The target is a nucleotidyltransferase substrate binding protein like protein from Bacillota: MVDAGVVQQKLQQLERYLRQLEKHKNAKALELEQDLDLAWIVEHGLQLSIQVVLDIGTHILAEEGITVDEYSDIFGELAKLGVLPEKFARDISGMAGFRNILVHEYGKVDMEKVADIMKNHLDDFRQFARYVIKYIGWSF

The starting binder is a nanobody, numbered sequentially along its chain: QLQLVESGGGLVQAGGSLRLSCTASGSTVRMGWFRQGPGKEREFVAYINVGGGRTYYADSVKGRFTISRDNAKNTLYLQMNSLKSEDTAVYYCAADSADSPDETVWGKGTRVTVSS

Predicted starting complex, target first:
Amino acid sequence: MVDAGVVQQKLQQLERYLRQLEKHKNAKALELEQDLDLAWIVEHGLQLSIQVVLDIGTHILAEEGITVDEYSDIFGELAKLGVLPEKFARDISGMAGFRNILVHEYGKVDMEKVADIMKNHLDDFRQFARYVIKYIGWSF
Amino acid sequence: QLQLVESGGGLVQAGGSLRLSCTASGSTVRMGWFRQGPGKEREFVAYINVGGGRTYYADSVKGRFTISRDNAKNTLYLQMNSLKSEDTAVYYCAADSADSPDETVWGKGTRVTVSS
């Protein structure tokens, strides 16, 4: 059964990252292109936040005896288990792809996409956390 | 709206067996059994995942109880063997709906009494 303590520790990390990202929620693409320090804070914060989501997902799947070949498969498998609603899992499935861009294509990140995520998609991380908290409640 | 109905409870002597059933009115994902003994808080008994390949048991029932499910009948089972007086409780079926995983749905419970 899922170790609620491990998941709760990771969710605390995610909340710390999200609080830092929210300070810059309204940063525009031009600001991100012109201010290298701001761009690094935002890109790194998004990368860390996405990694926590992927790590939690991988942990839940492993405890259910499921392994995935690619990060992109995590959200679909969580939906099959009933951790996430199917529509929500589809809506956030791009996180794995975007995380790969942040890690592997450093310096080529589309700042319009970063600005859009900052403005419109930070709540997706919190919604993911809410579904996970509900799911691990049976472990207690 | 998903509904769960338990059955199979009753009076049984220590060392005996009972099989509980829980029928769901719709599609479910994870399912499980909980119980509440006299003067006690509700506690986890057993869990089964959507595919049936992963099960977990509370230490107090491990080796004596077996959880299973039949997805074609939307039915969850609990085979209870080697019953003890400590197993006396109201047993509750729990499930998450495939359509609305926001809340866990609970049955009304079925009473199991184990006498000496």

The site is mostly helical. Target Trp138 is surrounded by binder Arg30, Phe34, Tyr47, Ala94 and Thr104, with target Lys134 and Tyr135 nearby. The nanobody also reaches target Glu64, Leu81 and the loop carrying Gly82 and Pro85. All structures and outcomes here are computed predictions, untested by experiment.

The first design makes R30Y in CDR1. Arg30 lies against target Tyr135 and Trp138 and hydrogen-bonds to the Tyr135 backbone, though it sits near the like charge of target Lys134. The variant is far inferior to the start by the score. It has no reliably predicted pose, so I can only suggest that a rigid ring cannot replace arginine's flexible reach.

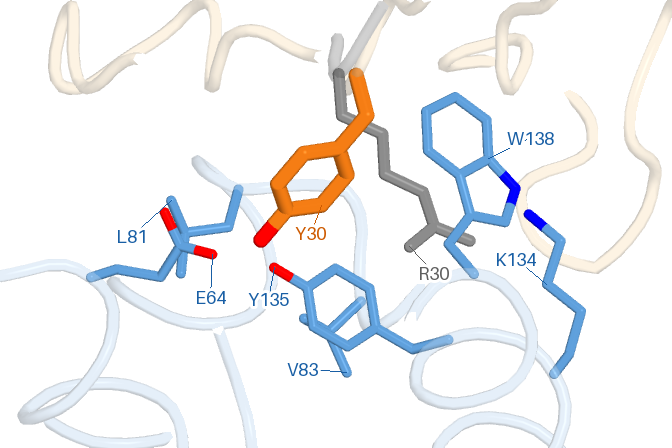
R30Y near target Lys134, Tyr135 and Trp138, with the old side chain gray, the new one orange and target residues blue. The close-ups each come from a single predicted structure, whose polar contacts are dashed; the text goes by what most predictions agree on, which may be fewer bonds.

M31P changes the neighbouring methionine, which only grazes target Trp138. By the score, this falls far below the start, and the complex cannot be placed with confidence. This position usually faces the nanobody core, so proline may disturb the fold that supports CDR1.

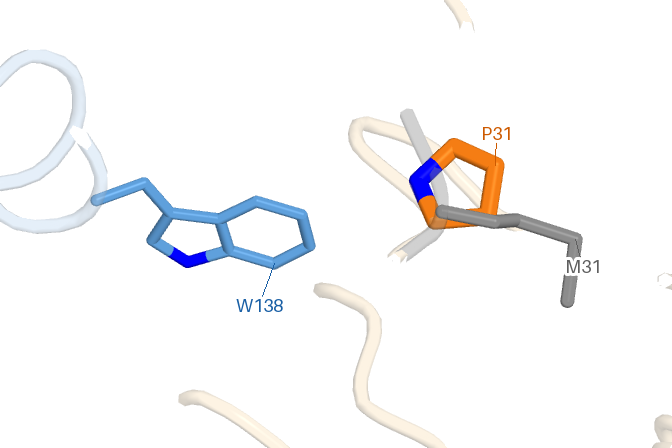
M31P beside target Trp138.

G52S adds a small polar side chain in CDR2, where Gly52 has no consistent contact with the target. The design is far superior by the score and becomes the running best, so Ser52 is carried forward. The serine just brushes target Glu64 and Leu81, which hardly explains so large a gain. It may steady a glycine-rich loop.

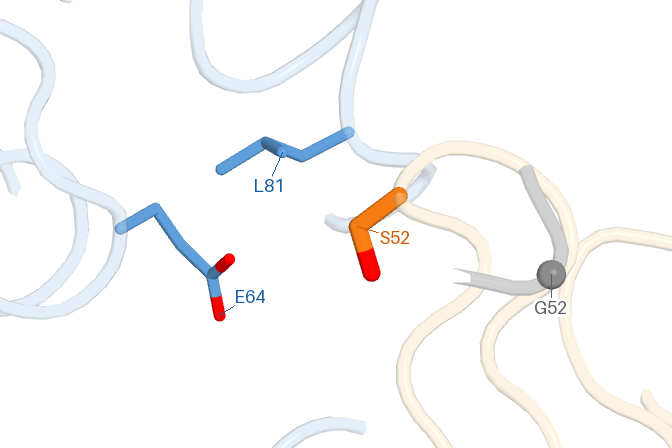
G52S with target Glu64 and Leu81.

On that background, D96W replaces a CDR3 aspartate that forms a salt bridge with target Lys134, hydrogen-bonds to target Trp138 and rests against both. The result is far inferior to the running best. No dependable pose emerges, plausibly because an indole is too bulky for this snug polar position.

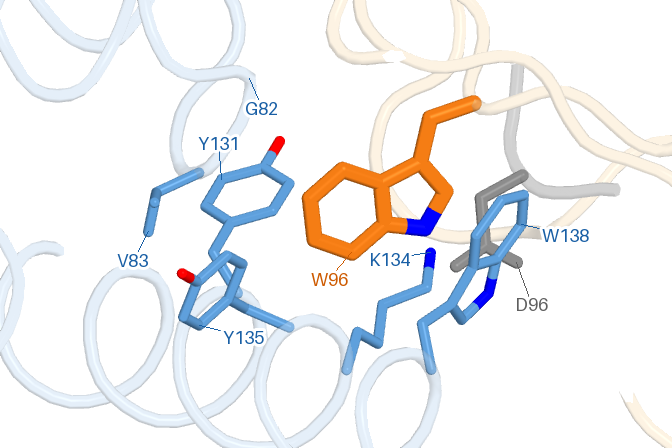
D96W among target Tyr131, Lys134, Tyr135 and Trp138.

D96L puts a side chain of nearly aspartate's size against the same target pair, Lys134 and Trp138. It too is far inferior by the score, and its placement is uncertain. Bulk alone therefore seems an incomplete explanation, and the carboxylate's polarity probably matters.

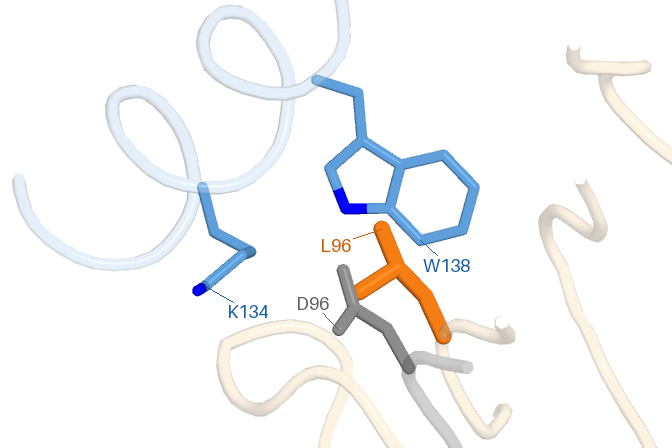
D96L next to target Lys134 and Trp138.

R30L returns to Arg30, which in the running best still lies on target Tyr135 and Trp138 but donates its hydrogen bond to the backbone of target Gly82. The score puts this design far lower. The prediction settles on no convincing complex; leucine keeps some hydrocarbon surface but presumably lacks the necessary length and polar tip.

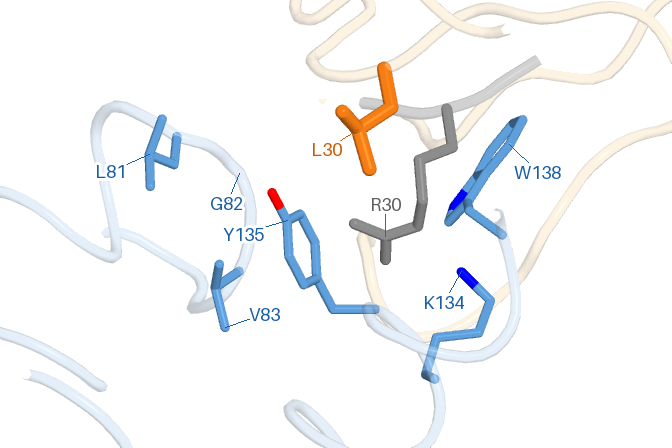
R30L with target Gly82, Tyr135 and Trp138.

V29Q lengthens the CDR1 residue that sits against target Gly82 and makes it polar. This proves far inferior to the running best, leaving no trustworthy pose to inspect. A target glycine allows a close approach, which may suit compact valine better than a flexible amide that needs hydrogen-bond partners.

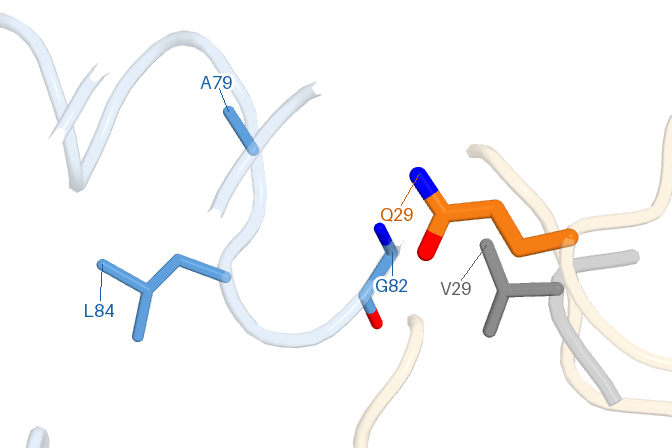
V29Q near target Ala79, Gly82 and Leu84.

R30Y is now made with Ser52 present, replacing the arginine that bonds to the target's Gly82 backbone and leans on its Tyr135 and Trp138. The design is far inferior by the score. Its pose is again unresolved, so the change in CDR2 does not appear to make tyrosine acceptable here.

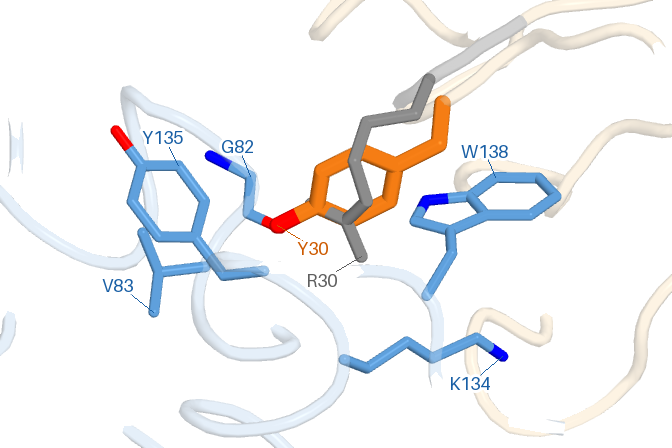
R30Y alongside target Gly82, Lys134, Tyr135 and Trp138.

Y56P alters the strand after CDR2, where Tyr56 touches target Met1. The score is essentially unchanged, and the running best keeps its tyrosine. Proline makes only glancing contact with target Ser139, and the salt bridge from binder Asp96 to target Lys134 disappears. Neither that bridge nor the ring seems indispensable in this background, which suggests that Asp96 offers more than charge.

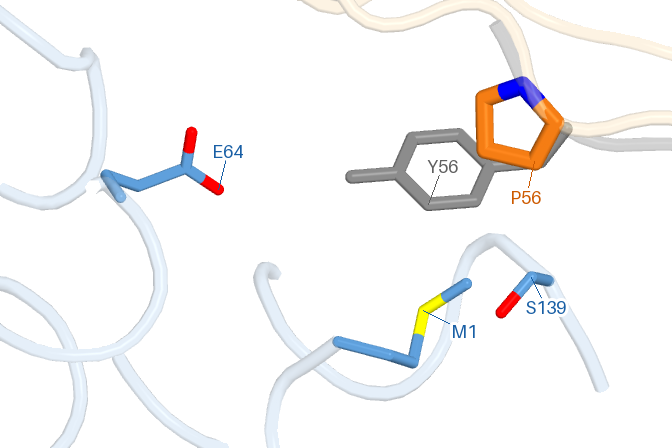
Y56P with target Met1, Glu64 and Ser139.

R30F sets a purely hydrophobic ring where arginine meets target Gly82, Tyr135 and Trp138. By the score it is far inferior, and no credible binding arrangement is predicted. Tyrosine, leucine and phenylalanine all fare alike, so I infer that the position needs both a long stem to lie along the target's rings and a tip that can reach a backbone carbonyl.

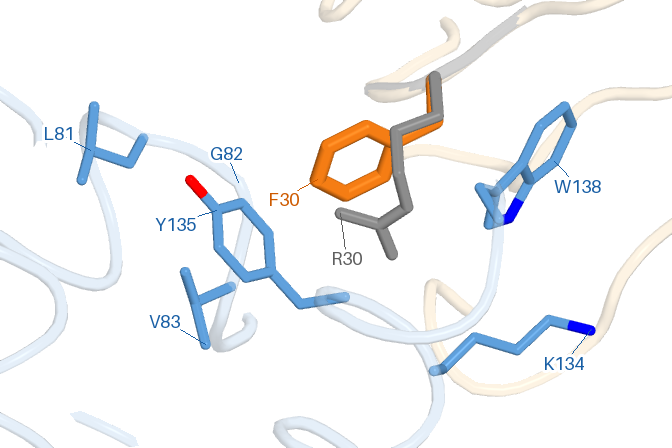
R30F amid target Gly82, Lys134, Tyr135 and Trp138.

G51Y introduces a large aromatic residue into CDR2, where Gly51 scarcely reaches target Lys80. This design is far superior by the score and becomes the running best, carrying both Tyr51 and Ser52. The tyrosine nestles against target Ile66, Glu77, Lys80 and Leu81 and hydrogen-bonds to Glu77. It probably helps by covering a hydrophobic patch while satisfying the acid at its edge. Elsewhere, binder Arg30 moves its hydrogen bond back to the target's Tyr135 backbone, binder Phe44 meets target Trp138, and binder Arg54 loses a salt bridge to target Glu64.

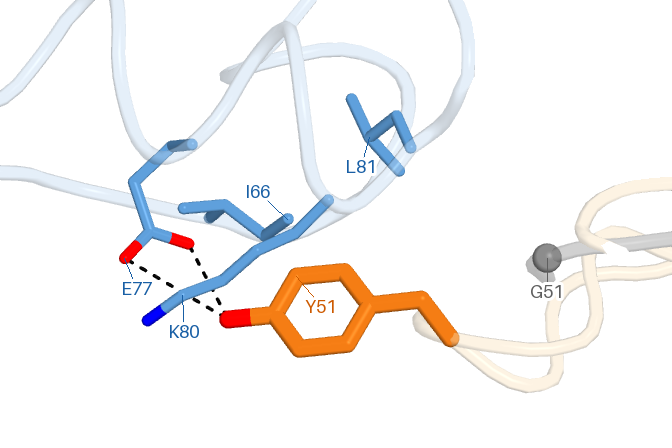
G51Y with target Ile66, Glu77, Lys80 and Leu81.

Y51F removes just the hydroxyl through which that tyrosine bonds to target Glu77. Against the new running best, it is far inferior. The ring still contacts target Ile66, Lys80 and Leu81, but the Glu77 interaction is gone, as is a hydrogen bond from binder Asn49 to target Tyr135. The hydroxyl thus appears important, perhaps because it also holds CDR2 in register.

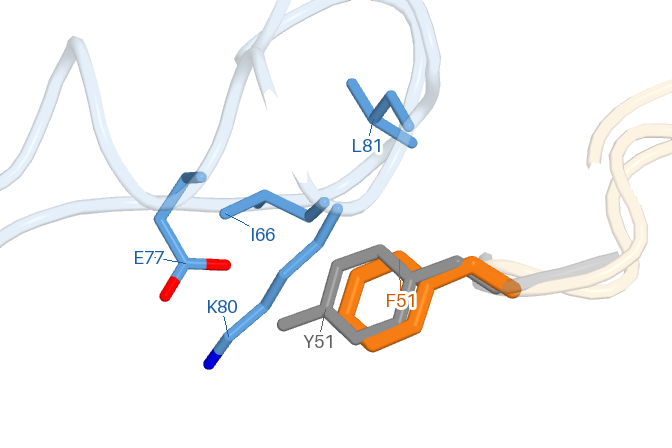
Y51F facing target Ile66, Glu77, Lys80 and Leu81.

Y47A trims the tyrosine at the base of CDR2, which rests on target Trp138. The design comes out about level by the score and is not carried forward. Alanine still touches that tryptophan, although binder Asp96 no longer presses against it. With several other binder residues around the indole, the Tyr47 ring may be largely redundant.

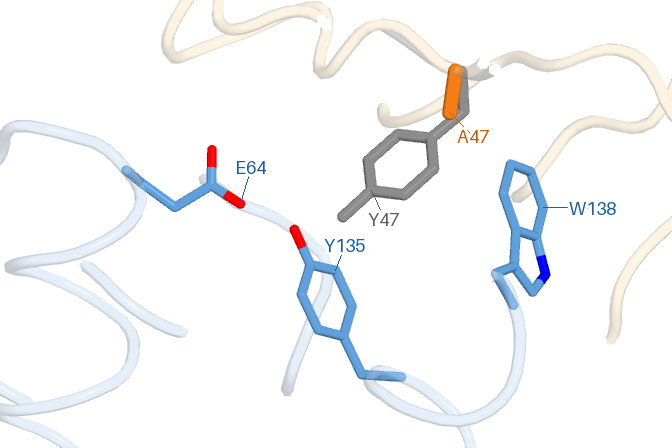
Y47A near target Glu64, Tyr135 and Trp138.

D102G removes the CDR3 side chain that contacts target Tyr131. It is inferior by the score. Glycine only skims target Lys134, and although binder Pro101 gains a contact with target Leu84, the binder loses its Asn49 hydrogen bond to target Tyr135 and its Asp96 salt bridge to Lys134. A more flexible CDR3 could account for these scattered changes.

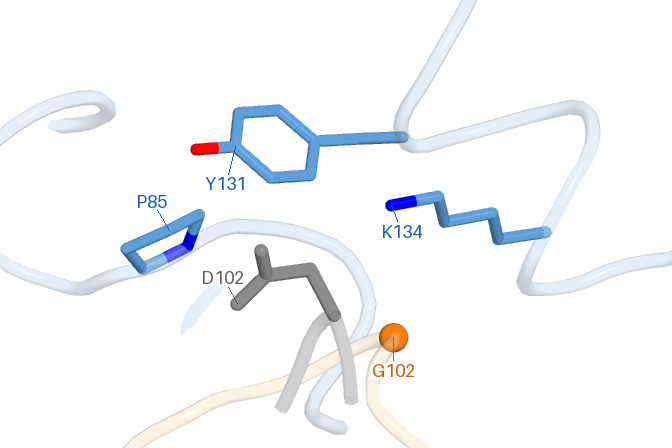
D102G with target Pro85, Tyr131 and Lys134.

P101N replaces the adjacent proline, which lies against target Gly82 and Pro85 and hydrogen-bonds through its backbone to target Lys134. The score ranks the variant as inferior to the running best. Asparagine finds no lasting contact, and binder Thr104 also loses its hydrogen bond to that lysine. Proline probably supplies both a small nonpolar surface and a useful loop shape.

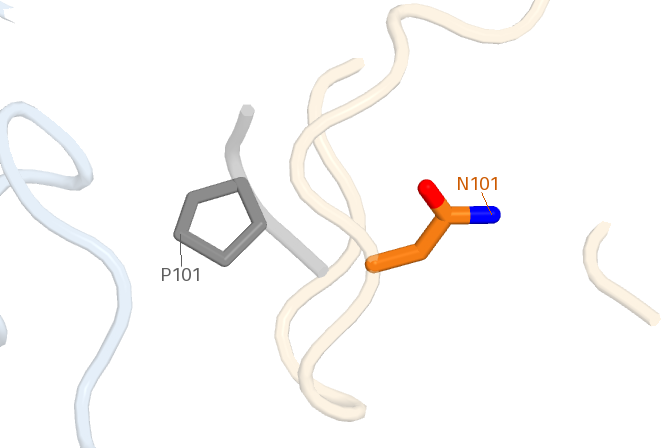
P101N, with no target residue near enough to be drawn.

Y47W enlarges the binder ring that sits on target Trp138. This design is inferior by the score, even though the new indole touches target Tyr135 and Trp138 and hydrogen-bonds to target Ser139. Meanwhile, binder Arg54 loses its bond to the backbone of target Glu63. Since alanine is tolerated here, the likely trouble is that extra bulk shifts neighbouring contacts.

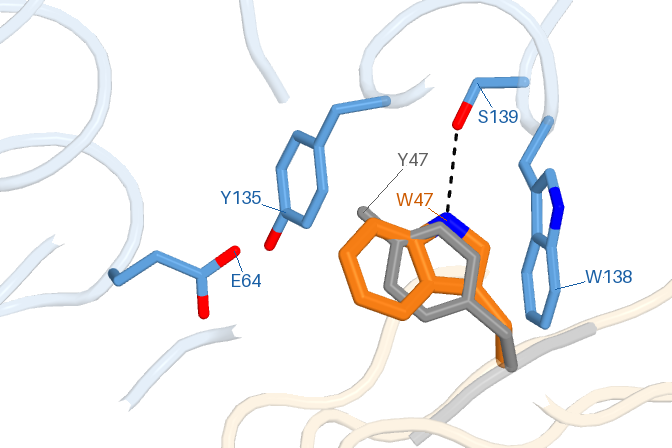
Y47W beside target Tyr135, Trp138 and Ser139.

S52L puts a larger, nonpolar residue in place of the serine, which in the running best hydrogen-bonds to target Glu64. The outcome is far inferior by the score. Leucine reaches target Ile66 but gives up that bond. Binder Asn49 also loses its bond to target Tyr135, and binder Arg54 switches from the target's Glu63 backbone to that of Glu64. Serine may outdo both glycine and leucine because it offers a hydroxyl without crowding the loop.

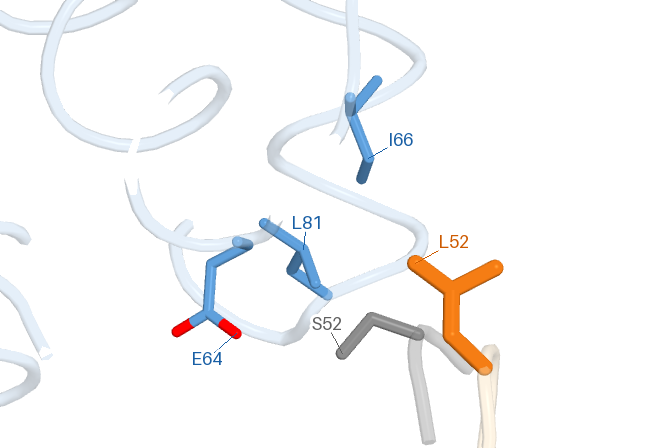
S52L among target Glu64, Ile66 and Leu81.

The best design overall combines G51Y and G52S, has a confidently predicted interface, and is far superior to the start by the score: QLQLVESGGGLVQAGGSLRLSCTASGSTVRMGWFRQGPGKEREFVAYINVYSGRTYYADSVKGRFTISRDNAKNTLYLQMNSLKSEDTAVYYCAADSADSPDETVWGKGTRVTVSS

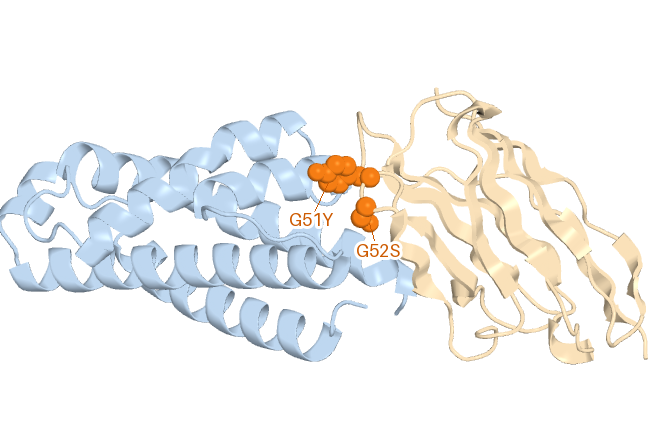
The whole final complex, with the target pale blue, the binder pale orange and the side chains that differ from the start as orange spheres.

Against this target, the predictions favor a CDR2 that pairs close packing with well-placed hydroxyls. Binder position 51 wants tyrosine, with its ring against target Ile66, Lys80 and Leu81 and its hydroxyl on target Glu77. Position 52 wants a small polar residue such as serine, facing target Glu64. The bond from binder Asn49 to target Tyr135 also looks worth preserving, since several inferior designs lose it, although no mutation tests it alone.

Around target Lys134, Tyr135 and Trp138, the predictions favor arginine at binder position 30, despite the nearby positive charge, and aspartate at 96. Binder Phe34, Phe44, Ala94 and Thr104 help enclose the tryptophan, but their individual importance is untested. Compact binder Val29 and Pro101 suit the target's Gly82 loop, and binder Asp102 is preferred to glycine beside target Tyr131. The binder's rings at 47 and 56 seem less essential.

The changes to avoid, by these predictions, are aromatic or aliphatic replacements for binder Arg30 and Asp96, glutamine at 29, proline at 31, extra bulk at 47 or 52, loss of the hydroxyl at 51, and mutations likely to loosen CDR3 at 101 and 102.